Mutating a minibinder against a thioredoxin

The target was thiol reductase thioredoxin from Aeromonadales.

Target sequence: MLSVTGQSQLDILLAGHPAVLVLYGGRHCGVCQAFKPRLQQLLAGQFPQVLACYADCQADSASLCAQQGVMALPVVQLWFEGKRFAEFFRVFSLSDIQQALERPYAFLFNKQ

Starting minibinder: NPAEIEAEILRKRQIEELKKMEETLKKLGSPDAEKIREVIEDLSKAPPENIEIWFAIGKRIFQKAIDEILNQ

Computed backbone of the complex, before any changes:
């Protein structure tokens, strides 16, 4: 996952990539640490053209996480065309993320 | 409710714009016209906060199809 530490960096990535996923986690968040590699495997296997980003809210990304209104960890955001399409927090699964990605990803990246 | 009314005005306008793009691709013989039609269906069902995202997806499909026709 690409590390993102600031809003300006995120804005550049959103402008340059049609599909971006941001995982908001923390170095002291055991759930985040367990979830991160499973999310990476899903994206690498089924959604390789999504730019996968990570923000450590308990380190250098604290300001970004605050600006994005991240109040608890983990949080996952899906961004398509520079706009937030979905946000997952508190209770969610890899299946929820997979289901949300499927149609917009297919339109953006699958050839017909 | 004014916010809901404005969202529905936007939805209708953006569907009309996508229909013009679909028609252009049909005239040019592009199979991506069918993709635009499918995006219109998703936009029509989308929650208000996702209207513009589906429109942007449709615009990208259109621009890519035009670029492919022009060999860009």
């Amino acid at each position: 996952m690409l590390s993102v530490t600031g809003q300006s960096q995120l804005d550049i990535l959103l402008a340059g990539h049609p599909a971006v996923l941001v995982l908001y986690g923390g170095r002291h968040c055991g759930v985040c640490q367990a979830f991160k590699p499973r999310l990476q495997q899903l994206l690498a296997g089924q959604f390789p053209q999504v730019l996968a980003c990570y923000a450590d809210c308990q380190a250098d990304s604290a300001s970004l996480c605050a600006q994005q209104g991240v109040m608890a960890l983990p949080v996952v955001q899906l961004w398509f065309e520079g706009k937030r399409f979905a946000e997952f927090f508190r209770v969610f699964s890899l299946s929820d993320i997979q289901q949300a990605l499927e149609r917009p990803y297919a339109f953006l990246f699958n050839k017909q | 409710n004014p916010a809901e009314i404005e969202a529905e005005i936007l939805r209708k306008r953006q569907i009309e714009e996508l229909k013009k793009m679909e028609e252009t691709l049909k005239k040019l013989g592009s199979p991506d016209a069918e993709k635009i039609r499918e995006v219109i269906e998703d936009l029509s069902k989308a929650p208000p906060e996702n209207i513009e995202i589906w429109f942007a997806i449709g615009k990208r499909i259109f621009q890519k199809a035009i670029d492919e026709i022009l060999n860009q």

All structures and binding effects described here came from computation, not from measurement.

Round 1. Together, V39I and R60W were predicted to impair binding severely. In the starting binder, V39 rested against the target's F107, while R60 lay against target residues P18 and E81 and formed a salt bridge with the latter. Tryptophan cannot supply that positive charge, which may have mattered, but the mutant could not be placed reliably on the target, so the cause was uncertain. The starting design remained the current lead.

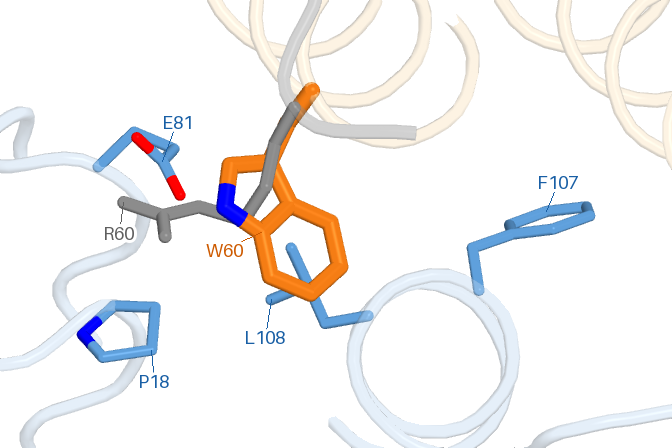
R60W near target residues P18, E81, F107 and L108, with the old side chain in gray, the new one in orange and the target's residues in blue. The close-ups each come from a single predicted structure, whose polar contacts are dashed; the text goes by what most predictions agree on, which may be fewer bonds.

Round 2. D32E left the modelled interaction about as strong as before. The aspartate, on the binder's second helix, had no steady partner, and the longer glutamate only grazed the target's Q112. Keeping the same charge at the fringe of the interface seemed to matter little, and the mutation was not kept.

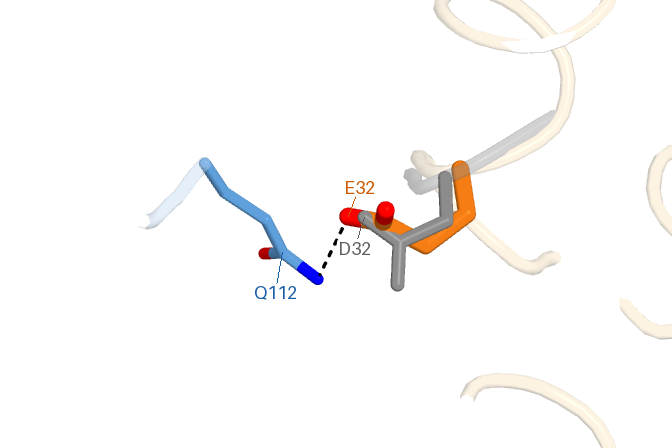
D32E beside the target's Q112.

Round 3. The pair K35Q and I57L was expected to reduce affinity. The binder's K35 had hydrogen-bonded to the backbone of target N110 and touched Q112, whereas glutamine settled against F107. At binder position 57, leucine still met the target's P104 and L108 but no longer F107, and nearby I53 and R60 on the binder also lost packing. Either mutation could have been responsible, and both were dropped.

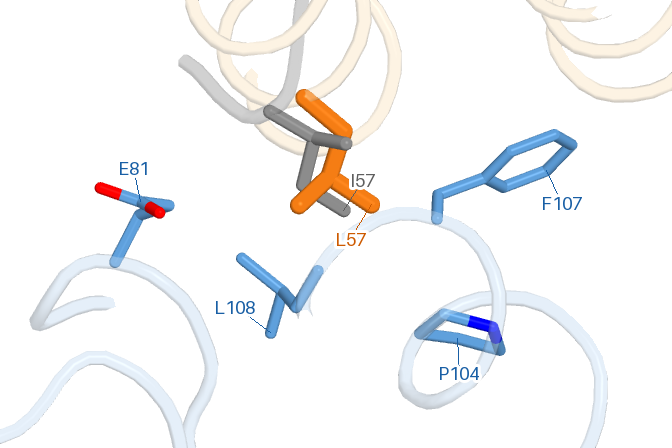
I57L among target residues E81, P104, F107 and L108.

Round 4. With E38G, the modelled interaction got much stronger. The glutamate in the second helix had leaned on the target's F107, while glycine only brushed F107 and R103. One turn along the binder, D42 gained packing against R103, its salt-bridge partner, although the binder's I57 lost touch with F107. Glycine usually costs a helix some stability, so a plausible reading is that removing a charged side chain from beside the aromatic ring let the helix sit more comfortably. This design became the current lead.

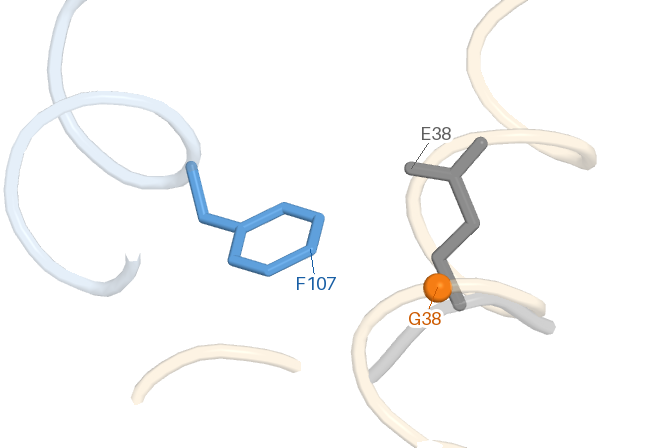
E38G next to the target's F107.

Round 5. Combining D32G with R60N weakened the modelled interaction sharply. Binder position 32 gave up only a faint contact with target Q112. At position 60, asparagine hydrogen-bonded to the target's E81 and still touched L108, but the salt bridge and the contact with P18 were gone. The shorter, neutral side chain was a likely cause, though another glycine in the second helix could also have hurt. The current lead stood.

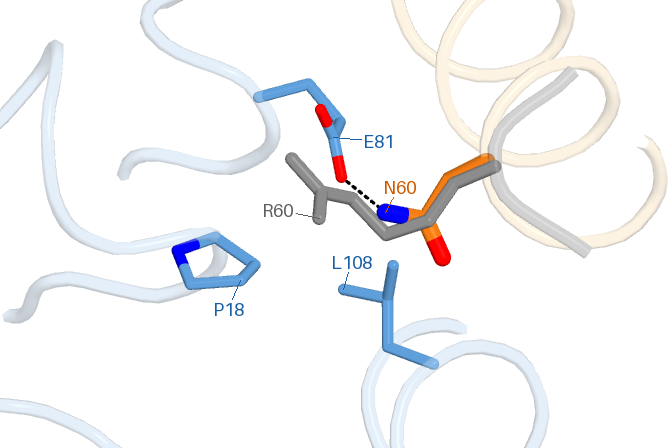
R60N with target residues P18, E81 and L108.

Round 6. R37K made no appreciable difference to predicted binding. Neither arginine nor lysine made steady contact with the target from this spot on the second helix, and the swap preserved the positive charge. The current lead kept its arginine.

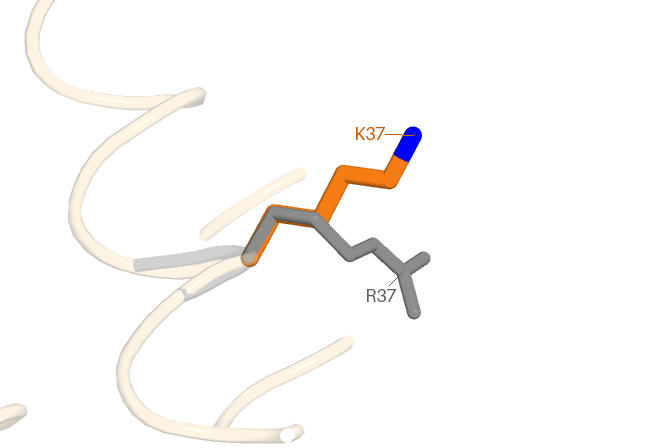
R37K on the binder, with no target residue close enough to be drawn.

Round 7. E6R and W54Y, made together, were predicted to improve binding. Position 6, in the binder's first helix, had no steady target contact before or after. In the third helix, W54 had spread across the target's F85, R103, P104 and F107. Tyrosine kept only F85, but the binder's D42 and I57 both gained contact with F107. The smaller ring may have let its neighbours close in, although an effect of the charge reversal at position 6 could not be excluded. Both mutations entered the current lead.

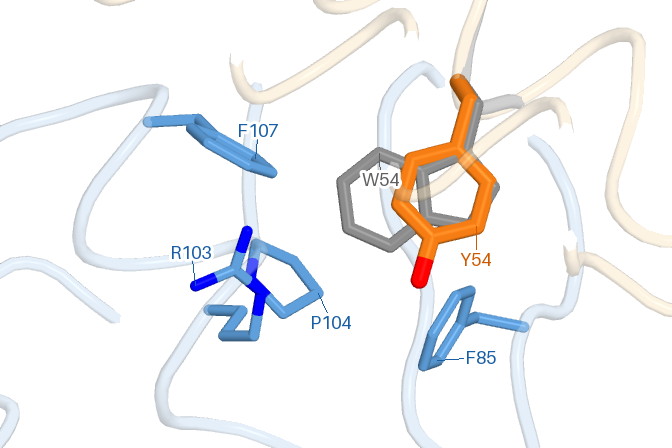
W54Y with the target's F85, R103, P104 and F107.

Round 8. D32G with I53F was expected to reduce affinity greatly. The binder's I53 had nestled among target residues F80, K83 and F85, whereas D32 hardly reached Q112. No trustworthy bound arrangement emerged for the mutant, so its contacts were unknown. A rigid phenyl ring might have been too bulky for the isoleucine's place, or glycine might have loosened the second helix. Neither mutation was retained.

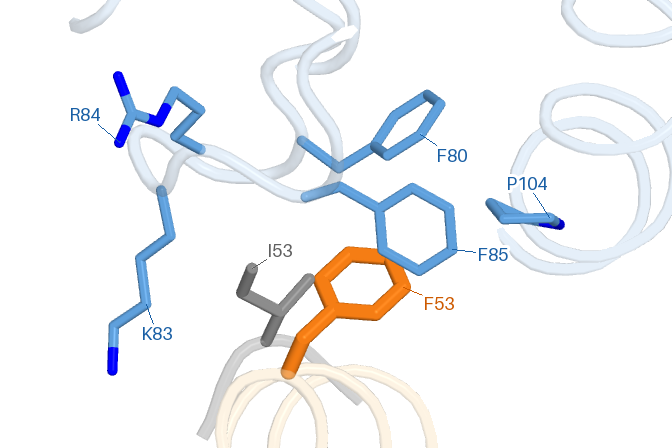
I53F among target residues F80, K83, R84, F85 and P104.

Round 9. On its own, Y54L made the modelled interaction far weaker. Tyrosine had rested on the target's F85, and leucine found no lasting contact at all. Since tryptophan had also reached F85, the position appeared to need the reach or flat face of an aromatic ring, beyond simple hydrophobicity. Y54 stayed in the current lead.

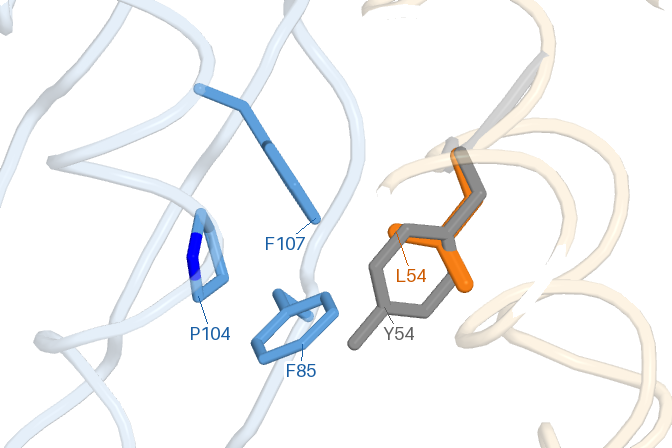
Y54L near the target's F85, P104 and F107.

Round 10. I57V was predicted to impair binding heavily. Valine touched the target's F107 and L108 just as isoleucine had, so the contacts alone did not explain the drop. Being one carbon smaller, it may have filled the space against this hydrophobic patch less snugly. The mutation was discarded.

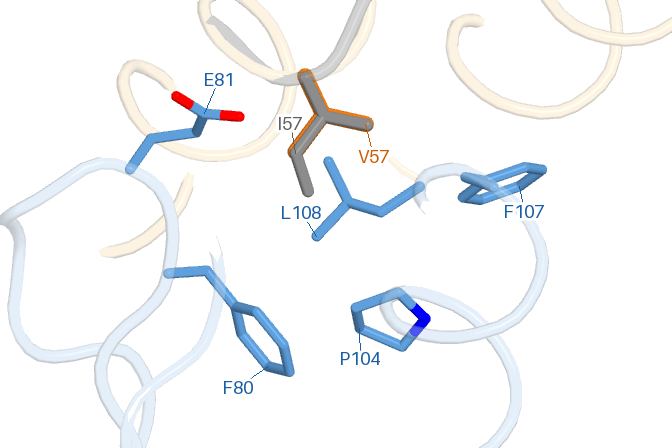
I57V with target residues F80, E81, P104, F107 and L108.

Round 11. Pairing D42E with R60W was expected to reduce affinity by a wide margin. Both original residues formed salt bridges, binder D42 with target R103 and binder R60 with target E81. Glutamate kept the charge but lengthened the side chain, while tryptophan removed the charge. As in round 1, the mutant's position on the target was unreliable. That repetition cast suspicion on R60W without isolating it, and the current lead was unchanged.

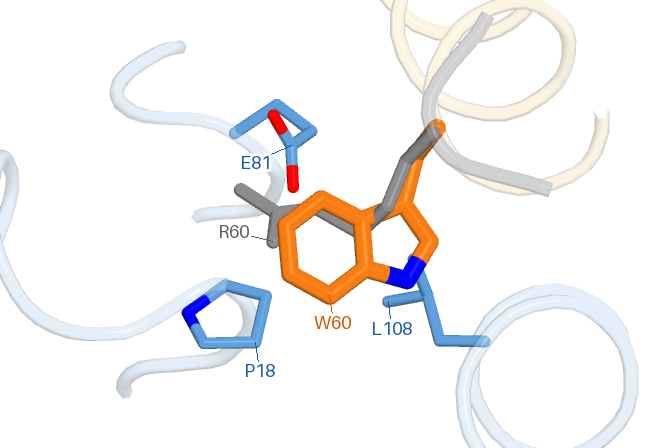
R60W beside the target's P18, E81 and L108.

Round 12. With K35R and D42H, the modelled interaction got much weaker. Arginine at binder position 35 kept the hydrogen bond to the backbone of target N110, added one to the backbone of F107, and shifted its packing from Q112 to K111. Histidine at position 42 still lay against the target's R103 and F107 but made no salt bridge. Losing that charge pair probably outweighed the added hydrogen bond, though the two mutations were not separated. Both were set aside.

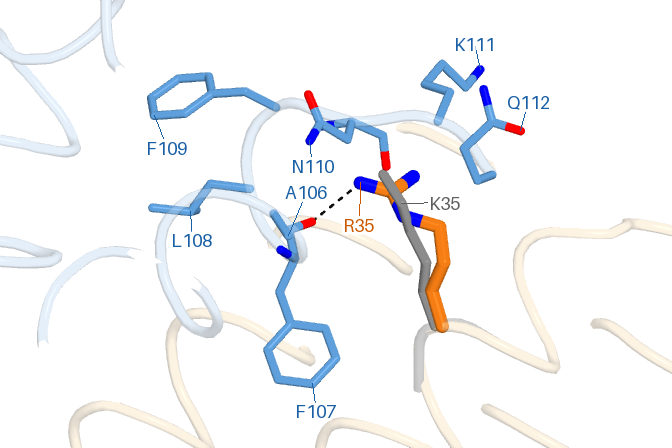
K35R alongside the target stretch from A106 to Q112.

Round 13. E52I left predicted affinity roughly level. Glutamate and isoleucine both lay against the target's K83 from the binder's third helix, suggesting that contact with the lysine did not depend on a negative charge here. The current lead retained E52.

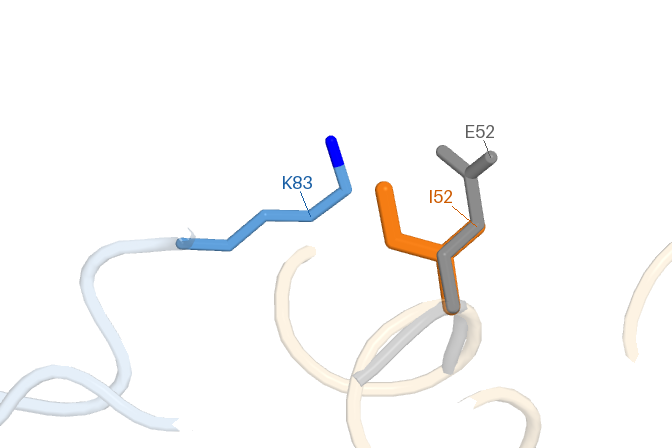
E52I next to the target's K83.

Round 14. A56L and I61V were together expected to enhance affinity. In the binder's third helix, A56 had touched only the target's E81, and leucine extended that contact to K83. Valine at position 61 preserved the isoleucine's contact with target F107. Extra packing along the target's side chains offered a reasonable explanation, but a better fit of the smaller valine could also have contributed. The pair was carried forward into the current lead.

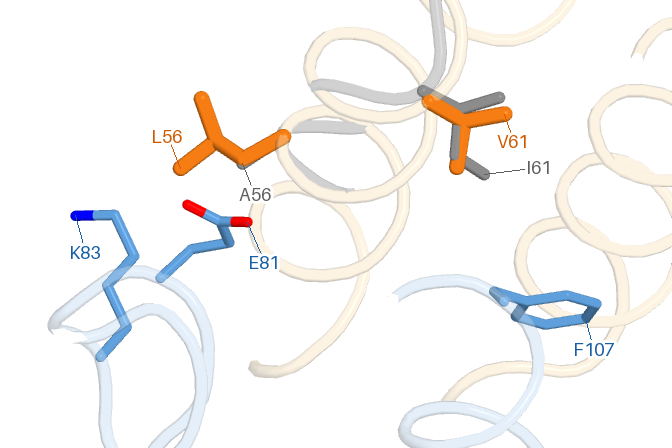
A56L and I61V with target residues E81, K83 and F107.

Round 15. V39M plus V61M was predicted to impair binding substantially. Both binder valines had sat against the target's F107, and while M39 stayed in contact, M61 scarcely reached it. Elsewhere, the binder's K35 and N50 lost their hydrogen bonds to the backbones of target F107 and F85, respectively, and binder D42 lost packing on R103. The long methionines may have nudged both helices out of position. Neither was adopted.

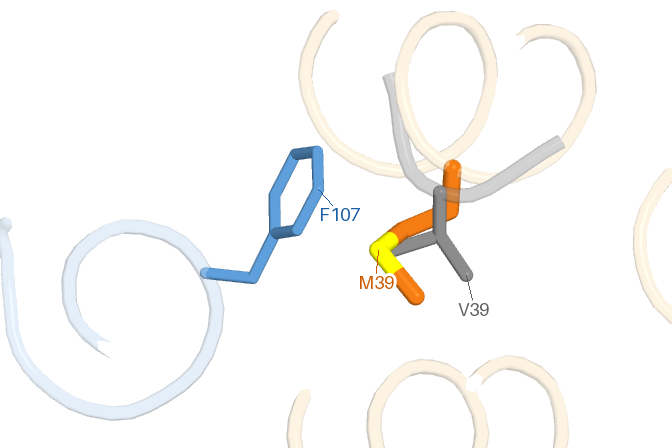
V39M beside the target's F107.

Round 16. P31V and K35V brought no real change in predicted binding. Valine at binder position 31 touched the target's Q112, as proline had. At position 35, valine gave up the lysine's hydrogen bonds to the backbones of target F107 and N110 and leaned on F107 instead. Binder D32 also gained a salt bridge with target K111, and binder Y54 reached F107. Gains and losses may have balanced, and the current lead stayed as it was.

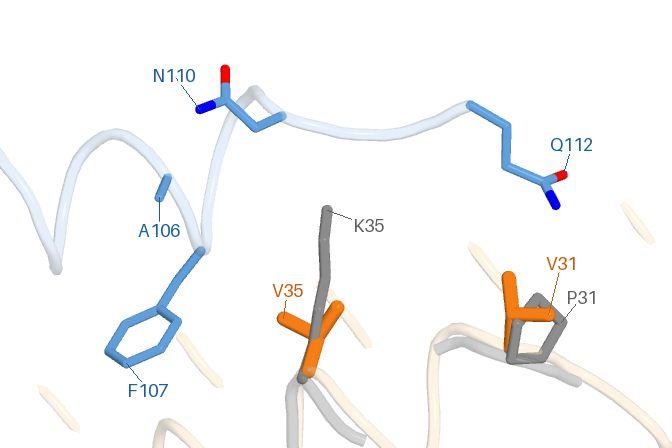
K35V and P31V near target residues A106, F107, N110 and Q112.

Round 17. K35V alone left the modelled interaction essentially unchanged in strength. Valine again traded backbone hydrogen bonds for contact with the target's F107, which the binder's Y54 also reached, while binder P31 slipped away from Q112. The salt bridge to target K111 did not appear this time, so it was apparently not needed to offset the loss of lysine. The mutation was not carried forward.

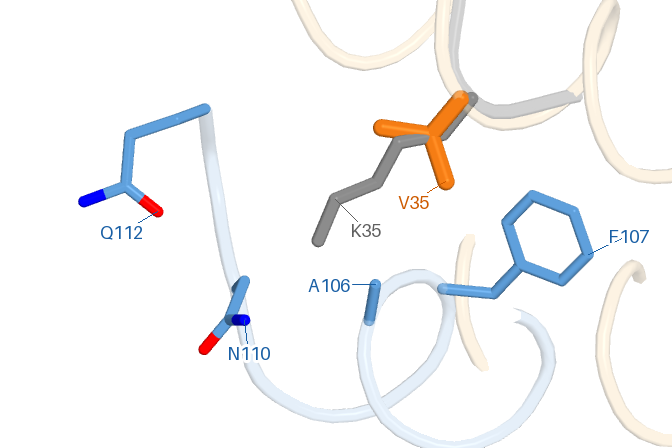
K35V with the target's A106, F107, N110 and Q112.

Round 18. With K27E and D32M, the modelled interaction got weaker. Position 27, in the binder's first helix, had no steady target contact in either form, and position 32 merely exchanged a glancing contact with target Q112 for one with K111. The binder's K35 even gained packing on F107, so the contacts offered no clear explanation. Both mutations were left out.

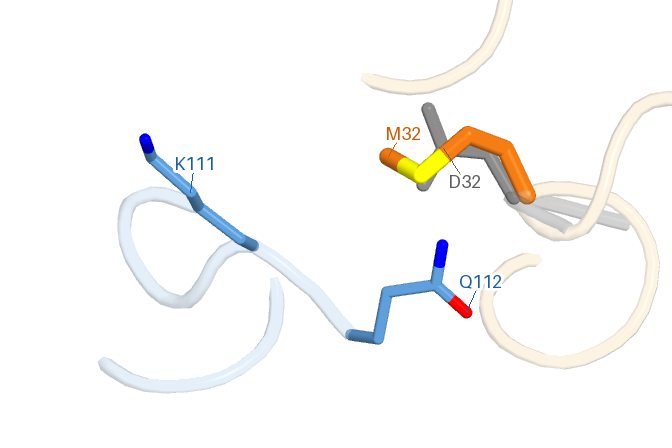
D32M near the target's K111 and Q112.

The best design overall was the one from round 14, which carried E6R, E38G, W54Y, A56L and I61V. It was predicted to bind far more strongly than the starting minibinder, and its interface was modelled with confidence.

Final minibinder: NPAEIRAEILRKRQIEELKKMEETLKKLGSPDAEKIRGVIEDLSKAPPENIEIYFLIGKRVFQKAIDEILNQ

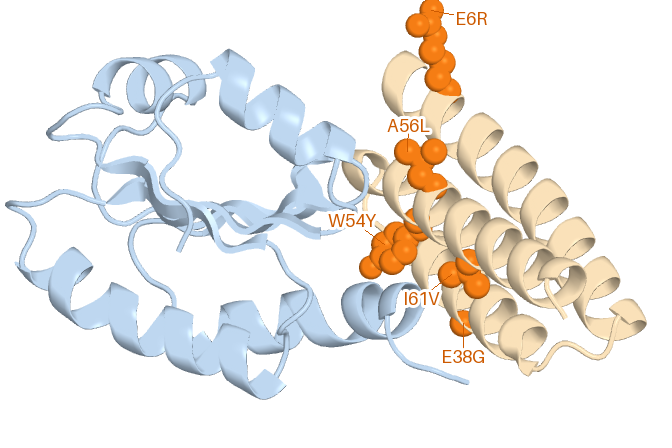
The whole final complex, with the target in pale blue, the binder in pale orange and the side chains that differ from the start as orange spheres.

Taken together, the predictions favored a binder whose second and third helices covered the target's hydrophobic surface at F80, F85, P104, F107 and L108 with closely fitting side chains. Binder position 54 did best with an aromatic ring against F85, tyrosine in the best design, and position 57 with isoleucine. Single mutations supported both preferences. Evidence from paired mutations also favored isoleucine at 53, leucine at 56, and compact valines at 39 and 61 against F107. At position 38, beside that same target ring, glycine was strongly preferred to glutamate.

Around this core, the predictions favored keeping two salt bridges, from binder D42 to target R103 and from binder R60 to target E81, although neither position was mutated alone. The best design also retained the hydrogen bond from binder N50 to the backbone of target F85. Binder positions 35 and 52 were more forgiving, each accepting a branched hydrophobic residue in place of a charged one. The changes to avoid were leucine at 54 and valine at 57 and, less certainly, phenylalanine at 53, methionines at 39 and 61, glycine at 32, and any replacement that removed the charge at 42 or 60.